# Substitutions in a nanobody designed against human CD48

The target was the Ig-like C2-type domain of the human CD48 antigen.

Target sequence: HLVHMTVVSGSNVTLNISESLPENYKQLTWFYTFDQKIVEWDSRKSKYFESKFKGRVRLDPQSGALYISKVQKEDNSTYIMRVLKKTGNEQEWKIKLQV

Starting nanobody, numbered sequentially along its chain: QVQLVESGGGLVQPGGSLRLSCAASGFTISDYELIWVRQAPGKGPEWIAYINPSGRISRDDSTKGRFTISRDNAKNTLYLQMTSLKPEDTALYYCARVNMDSGDRSYRGPGTQVTVSS

The predicted pose of the binder on its target:
């Protein structure tokens, strides 16, 4: 099921899933359109990728929330959170952000 | 060297169908996640669908009943079957290989224009 969020340009937004994250996951990745990784947590540290989001995002690895500062019109897109479980299985959540 | 080349776009009337192709070279498509994305002038990119190495697909809800991603591993080609086309589907459609170690954009093709107009 796809979550929709609408915000005004220039505001700060939190992309958060409504569910608890699976226990014992080993990797959590946020994507912009599946085309661009934003940030990835690997059980030890967060890596922030070079993109238009650099300097404007922060990940909380415990909740999976992605905080985006000063959203702009071009940030209007689909954001995907993918979790890799220790079993090797993946789980995904999608949020459409309308700015 | 990795290359993706889209084809199959064009002008089509509302209600029509098109099949887009994405010919890949320099890599084996069944080893990677592949996506279709579209972008209309003045809008942000809109993800449509992906397919992973095991063949599992995921599709955006807004086009789910009308657009289907598939691949032909023997031809090293990715497809997007579009049906019941609407004027709001007008966009540049491109495919991309999702595998990013550096944080730069995925490898993508130049795109093929789809225009839906009466």
């Amino acid at each position: 099921h796809l979550v929709h969020m609408t915000v005004v340009s220039g505001s700060n937004v939190t992309l958060n899933i409504s569910e608890s994250l699976p226990e014992n996951y080993k990797q959590l990745t946020w994507f912009y359109t599946f085309d661009q990784k934003i940030v990835e947590w690997d059980s030890r540290k967060s890596k922030y990728f070079e993109s238009k989001f650099k300097g404007r995002v922060r990940l909380d690895p415990q909740s999976g929330a992605l905080y985006i500062s000063k959203v702009q019109k071009e940030d209007n897109s689909t954001y995907i959170m993918r979790v890799l479980k220790k079993t090797g299985n993946e789980q995904e959540w999608k949020i459409k952000l309308q700015v | 060297q990795v290359q993706l080349v889209e084809s199959g776009g064009g002008l089509v009337q509302p209600g029509g169908s098109l099949r887009l192709s994405c010919a890949a070279s320099g890599f084996t498509i069944s080893d990677y996640e592949l996506i279709w994305v579209r972008q209309a002038p003045g809008k942000g990119p809109e993800w449509i669908a992906y397919i992973n190495p095991s063949g599992r697909i995921s599709r955006d809800d807004s086009t789910k009943g009308r657009f289907t991603i598939s691949r032909d591993n023997a031809k090293n080609t990715l497809y997007l079957q579009m049906t019941s086309l609407k004027p709001e589907d007008t966009a540049l459609y491109y495919c991309a290989r999702v595998n990013m170690d550096s944080g730069d954009r995925s490898y993508r093709g130049p795109g093929t224009q789809v225009t839906v107009s009466s």

All structures and outcomes described here were computed, and none was measured.

## Trial 1: S58D

The substitution S58D, in the nanobody's CDR2, made predicted binding much stronger. Ser58 had formed a hydrogen bond with target Lys94, and Asp58 formed a salt bridge instead, suggesting that a negative charge suited this lysine better than a neutral hydroxyl. Elsewhere, CDR3 gained backbone hydrogen bonds to target Lys37 and Lys47. Binder Glu33 was no longer close to the like charge of target Glu90, while binder Tyr50 lost its contacts with target Glu92. This variant became the working design.

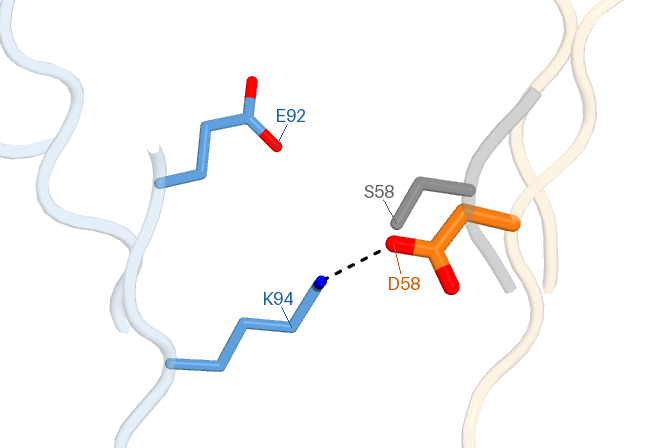
S58D beside target Glu92 and Lys94, with the old side chain in gray, the new one in orange and target residues in blue. The close-ups each come from a single predicted structure, whose polar contacts are dashed; the text goes by what most predictions agree on, which may be fewer bonds.

## Trial 2: S106G

In CDR3, S106G was predicted to be neutral. Ser106 had hydrogen-bonded to target Asp35, and glycine still bonded to that residue, backbone to backbone. The serine side chain therefore seemed dispensable in this pose, but with nothing gained, the working design kept it.

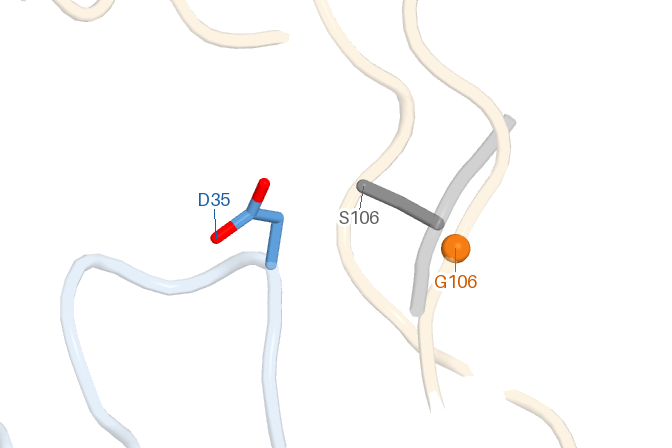
S106G with target Asp35.

## Trial 3: I35H

With I35H in CDR1, computed binding went down. Ile35 had rested against target Phe34 and Asp35, whereas histidine touched only the phenylalanine. A bulkier ring may have fitted this spot less well. New hydrogen bonds elsewhere, to target Glu92 and Lys96, did not compensate, and isoleucine stayed.

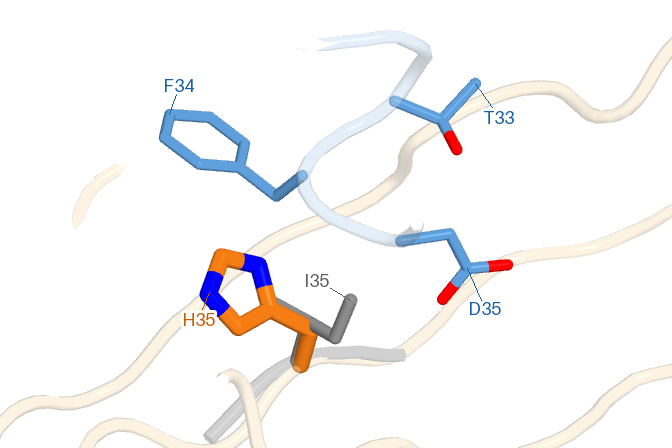
I35H near target Thr33, Phe34 and Asp35.

## Trial 4: I35F

The substitution I35F was expected to hurt binding. Phenylalanine preserved the packing against target Phe34 and Asp35, so the local contacts did not explain the decline, although binder Glu33 came close to the like charge of target Glu90. Neither a polar nor a nonpolar aromatic ring was retained, suggesting that shape mattered more than polarity.

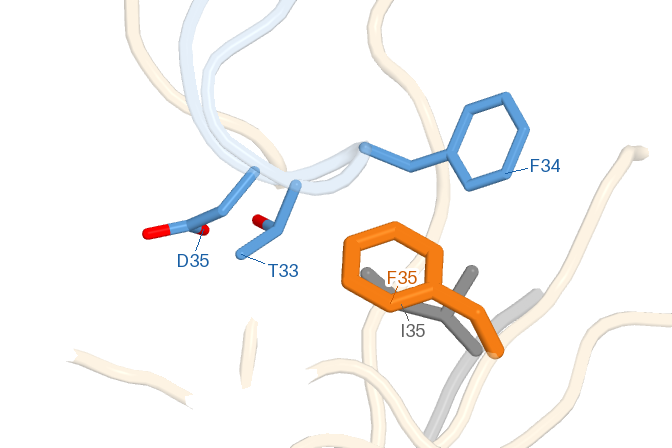
I35F alongside target Thr33, Phe34 and Asp35.

## Trial 5: N99Y

Introducing N99Y into CDR3 made the nanobody much less likely to bind, by the model. Asn99 had only grazed target Phe31 and Lys37. Tyrosine lay against target Gln36 and Lys37, but binder Ser102 lost its backbone hydrogen bond to target Lys47. Accommodating the large ring may have disturbed the loop, and the substitution was discarded.

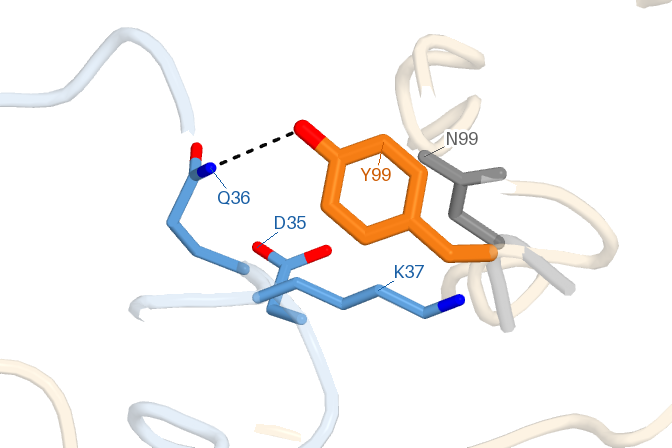
N99Y with target Asp35, Gln36 and Lys37.

## Trial 6: I35P, Y50E and G103V

Together, I35P in CDR1, Y50E in CDR2 and G103V in CDR3 were predicted to be beneficial. The nanobody shifted on the target. Pro35 kept contact with target Phe34 but not Asp35. Glu50 exchanged the tyrosine's packing against target Phe34 for a salt bridge with target Lys94, despite lying near the negative target Glu92. Gly103 had scarcely reached target Phe49, whereas valine supplied a nonpolar side chain that settled against target Phe31 and Asp35.

The framework adjusted too. Binder Val37 met target Phe34, binder Pro41 made a backbone hydrogen bond to target Lys73, and binder Arg38 approached the similarly charged target Lys96. Binder Trp47 left target Thr33, and the salt bridges from binder Glu33 to target Arg82 and from binder Asp58 to target Lys94 disappeared. No single substitution could be credited for the net gain, and all three joined S58D in the working design.

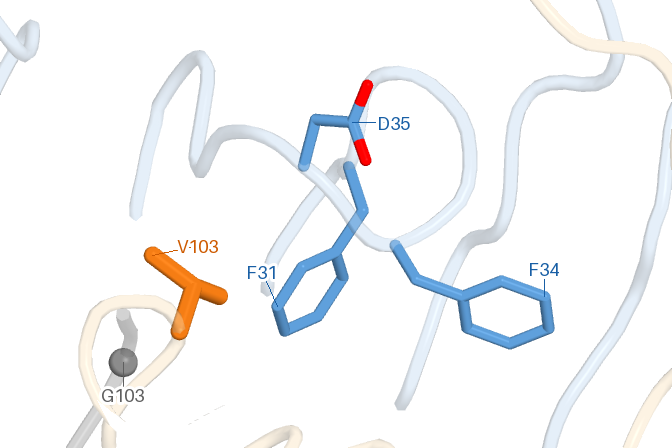
G103V with target Phe31, Phe34 and Asp35, the old binder superimposed on the new pose.

## Trial 7: M100E

Computed binding fell sharply with M100E in CDR3. Met100 had nestled against target Phe31, Phe34, Ile80 and Arg82, a largely hydrophobic patch. Glutamate abandoned these contacts and merely brushed target Glu90, probably because a charged group is costly to bury. Neighboring binder Asp101 also lost its salt bridge with target Arg82. Methionine was kept.

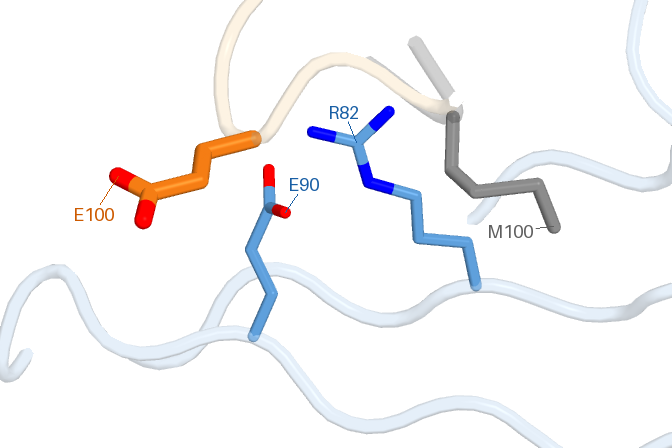
M100E with target Arg82 and Glu90, the old binder overlaid on the new pose.

## Trial 8: P35V

Predicted binding was weaker after P35V in CDR1. Both residues contacted target Phe34, but the backbone hydrogen bond from binder Pro45 to target Thr33 was lost. Proline's compact, constrained ring may have helped seat the adjacent framework, and it remained in the working design.

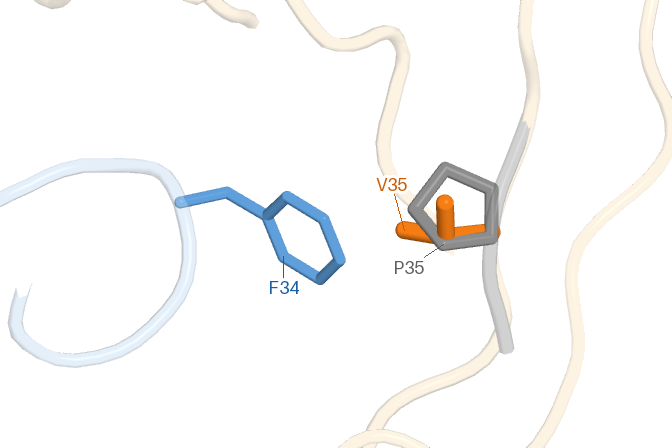
P35V beside target Phe34.

## Trial 9: D58E, M100R and V103G

The combination of D58E, M100R and V103G was predicted to be deleterious. In CDR2, Glu58 made only marginal contact, as the aspartate had. In CDR3, Arg100 kept methionine's packing against target Phe31 and Phe34, hydrogen-bonded to the latter's backbone and formed a salt bridge with target Glu92, but gave up target Ile80 and Arg82. Gly103 lost valine's contacts with target Phe31 and Asp35. The new polar bonds apparently did not offset the losses, and the set was dropped.

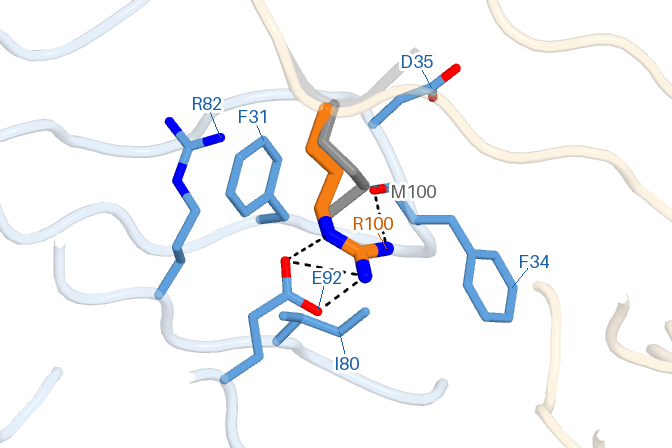
M100R among target Phe31, Phe34, Asp35, Ile80, Arg82 and Glu92.

## Trial 10: N99D, M100R and D101R

Changing consecutive CDR3 residues with N99D, M100R and D101R lowered computed binding. Position 99 had no stable contact before or after. Arg100 paired with target Glu92, but left the hydrophobic residues and lay against the positively charged target Arg82. Arg101 lost the aspartate's salt bridge to that same arginine. Extra positive charge may have been unwelcome there, though the individual effects were not separated. None was carried forward.

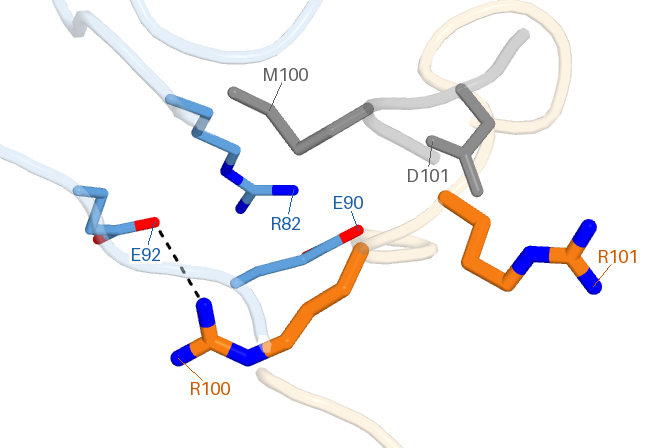
M100R and D101R with target Arg82, Glu90 and Glu92, the old binder placed on the new pose.

## Trial 11: P35L

The P35L variant was less likely to bind, by the model, and was set aside. Like valine, leucine maintained the CDR1 contact with target Phe34 while binder Pro45 lost its hydrogen bond to target Thr33. This supported the inference that proline offered something beyond a nonpolar surface.

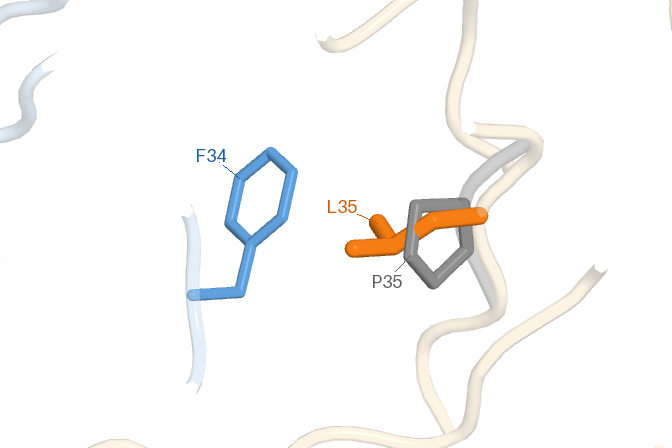
P35L next to target Phe34.

## Trial 12: V98L, M100F and S106K

Predicted binding was far weaker with V98L, M100F and S106K, all in CDR3. Leu98 still touched target Phe34, and Lys106 reached target Asp35. Phe100, although hydrophobic, retained only target Arg82 among methionine's partners, and binder Asp101 lost its salt bridge. A rigid ring may have followed the patch less well than a flexible chain, but the other substitutions could also have contributed. The working design was unchanged.

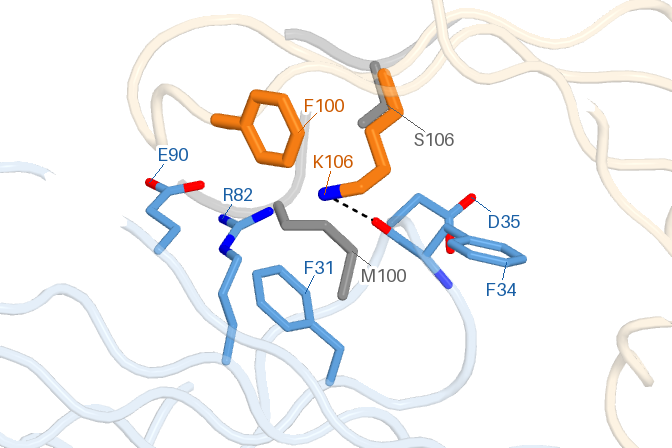
M100F and S106K with target Phe31, Phe34, Asp35, Arg82 and Glu90, the old binder superimposed on the new pose.

## Trial 13: V103Y

The CDR3 substitution V103Y was expected to hurt. Tyrosine packed against target Phe31 and Phe34, where valine had met Phe31 and Asp35, and the framework lost hydrogen bonds to target Thr33, Lys73 and Asn76. The larger side chain may have nudged the nanobody out of position. Valine stayed.

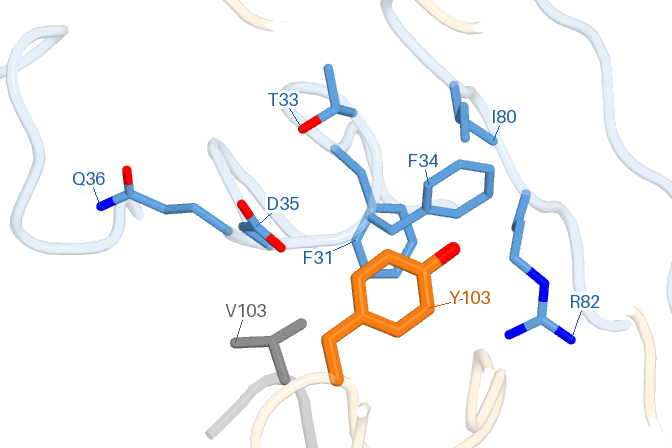
V103Y among target Phe31, Thr33, Phe34, Asp35, Gln36, Ile80 and Arg82.

## Trial 14: V98W

Computed binding went down with V98W in CDR3. Tryptophan kept valine's contact with target Phe34 and added target Asp35, but binder Pro45 lost its hydrogen bond to target Thr33. Touching more of the target did not appear to improve the overall fit, and tryptophan was not adopted.

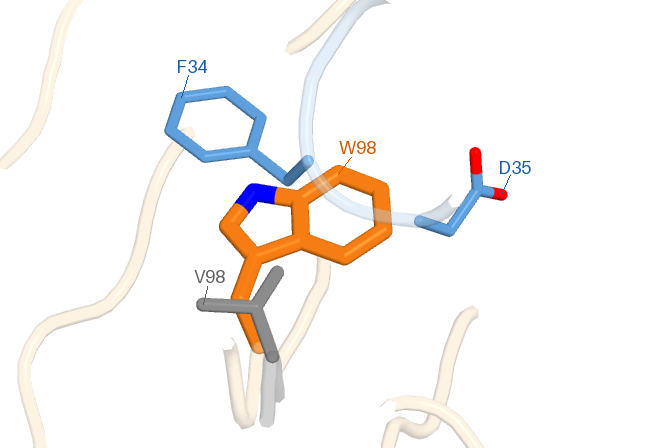
V98W beside target Phe34 and Asp35.

## Trial 15: V98L

On its own, V98L was predicted to be strongly deleterious. Leucine contacted target Phe34 as valine had, and the bond from binder Pro45 to target Thr33 again disappeared. The site seemed to prefer the compact valine, which was retained, although the contacts did not explain why leucine fared worse than the larger tryptophan.

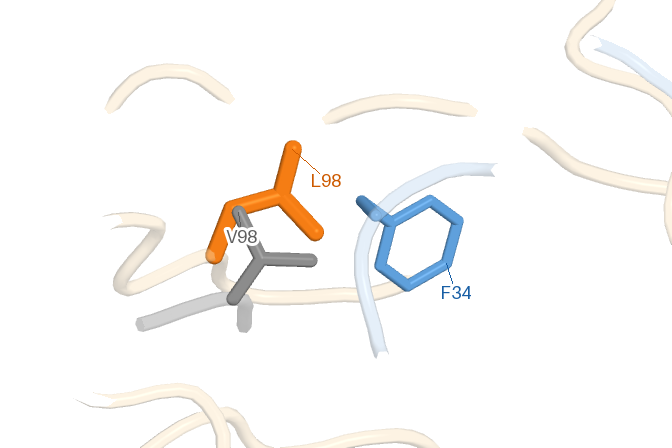
V98L with target Phe34.

## Trial 16: D58W, D101Y and S106W

With D58W in CDR2 and D101Y and S106W in CDR3, the nanobody was far less likely to bind, by the model. Binder Asp58 and Ser106 had made only glancing contacts, while Asp101 had supplied the salt bridge to target Arg82, which a neutral tyrosine could not reproduce. The variant could not be placed reliably on the target, so its contacts were unknown. It was discarded.

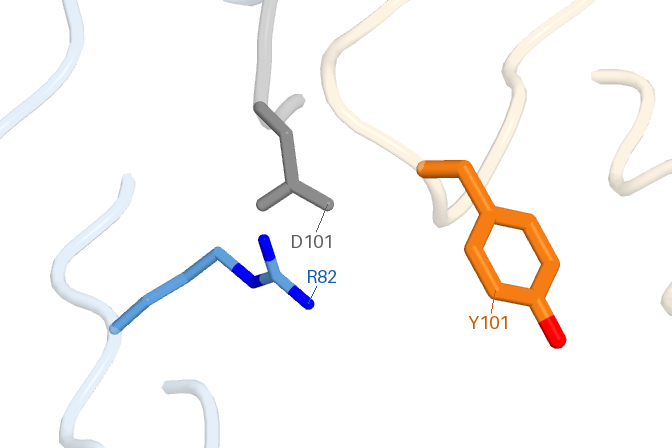
D101Y with target Arg82, the variant overlaid on the earlier design's pose.

## Trial 17: S106I

The CDR3 substitution S106I greatly weakened predicted binding. Serine had only skimmed target Phe34, whereas isoleucine pressed against target Phe34 and Asp35. Binder Asp104 gained a salt bridge with target Lys37, but binder Met100 lost target Phe31, and framework hydrogen bonds to target Lys73 and Asn76 vanished. Since glycine had been tolerated in the earlier pose, added bulk was a plausible cause. Serine was kept.

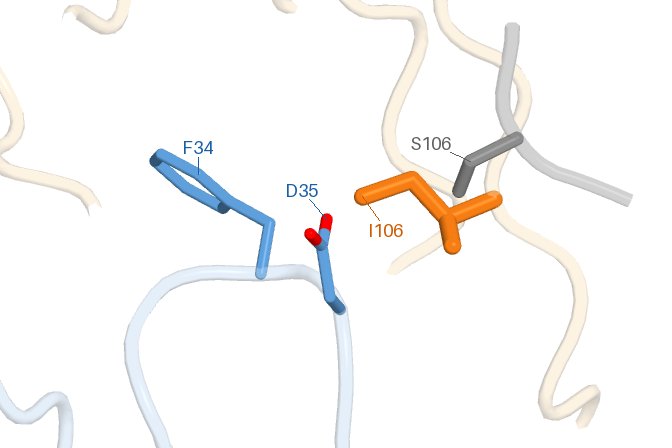
S106I near target Phe34 and Asp35.

## Trial 18: D58L, V98L and S106T

Combining D58L, V98L and S106T sent computed binding steeply down. Of the residues replaced, only Val98 had packed appreciably, against target Phe34. No dependable pose emerged to show the new contacts. V98L had been very damaging alone and might have accounted for the result. The set was not retained.

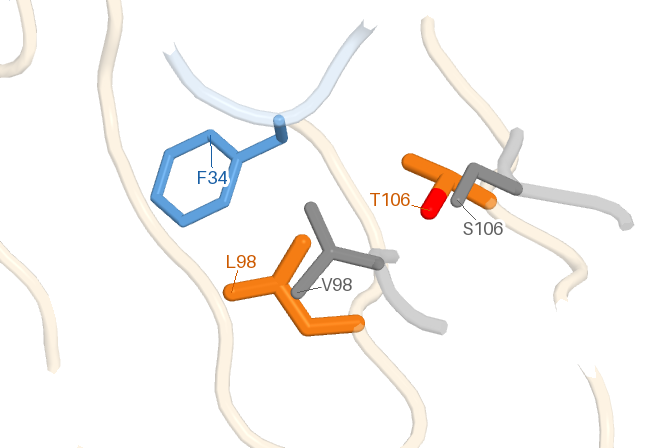
V98L and S106T with target Phe34, the variant superimposed on the earlier design's pose.

## Trial 19: M100Q

In CDR3, M100Q was expected to hurt binding severely. Glutamine lost methionine's packing and made only faint contact with target Arg82 and Glu90, while binder Asp101 lost its salt bridge. Because glutamine is uncharged and similar to methionine in size, the result suggested that nonpolar character mattered here. Met100 remained.

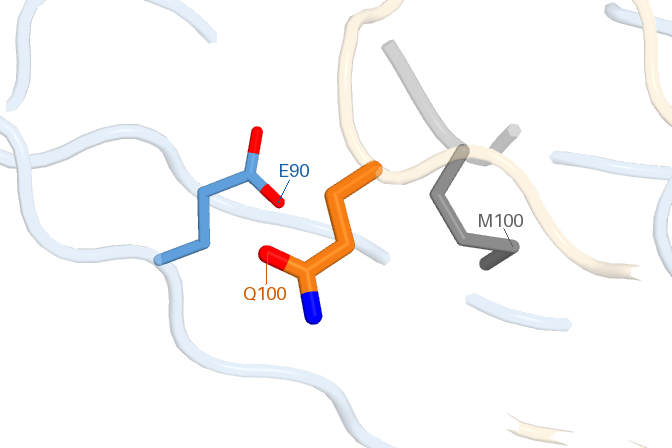
M100Q with target Glu90, the old binder overlaid on the new pose.

## The design with I35P, Y50E, S58D and G103V

The best design overall was the working design from trial 6. Its predicted binding was much stronger than that of the starting nanobody, and its interface was modelled with moderate confidence.

Final sequence: QVQLVESGGGLVQPGGSLRLSCAASGFTISDYELPWVRQAPGKGPEWIAEINPSGRIDRDDSTKGRFTISRDNAKNTLYLQMTSLKPEDTALYYCARVNMDSVDRSYRGPGTQVTVSS

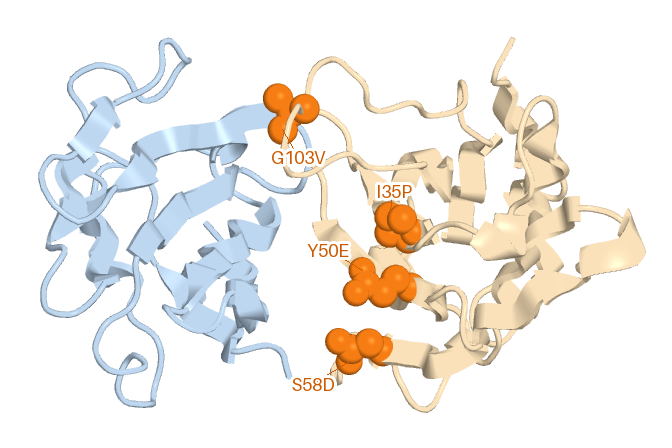
The whole final complex, with the target in pale blue, the binder in pale orange and side chains that differ from the start as orange spheres.

The predictions favored a closely fitted nonpolar surface around target Phe31, Phe34 and Ile80. On the binder, this meant a flexible, hydrophobic methionine at position 100, accompanied by compact Pro35, Val37, Val98 and Val103. The framework carried much of the remaining interface: binder residues 41 to 47 formed hydrogen bonds, mostly through the backbone, with target Thr33 and the stretch from Lys73 to Thr78, while binder Pro45 and Trp47 added packing.

Around this core, the favored design set acidic side chains against the target's basic ones, pairing binder Glu50, Asp60 and Asp101 with target Lys94, Lys96 and Arg82, respectively. Binder Asp58 gave the only gain traced to a single substitution, although Glu50 took over its lysine partner when the pose shifted.

The predictions argued against polar or charged replacements for binder Met100, aromatic rings at position 35, and larger side chains at positions 98, 99, 103 and 106. Several such variants added local contacts while losing hydrogen bonds elsewhere, so the modelled preference was for side chains that met the target's phenylalanines while leaving the rest of the interface in place.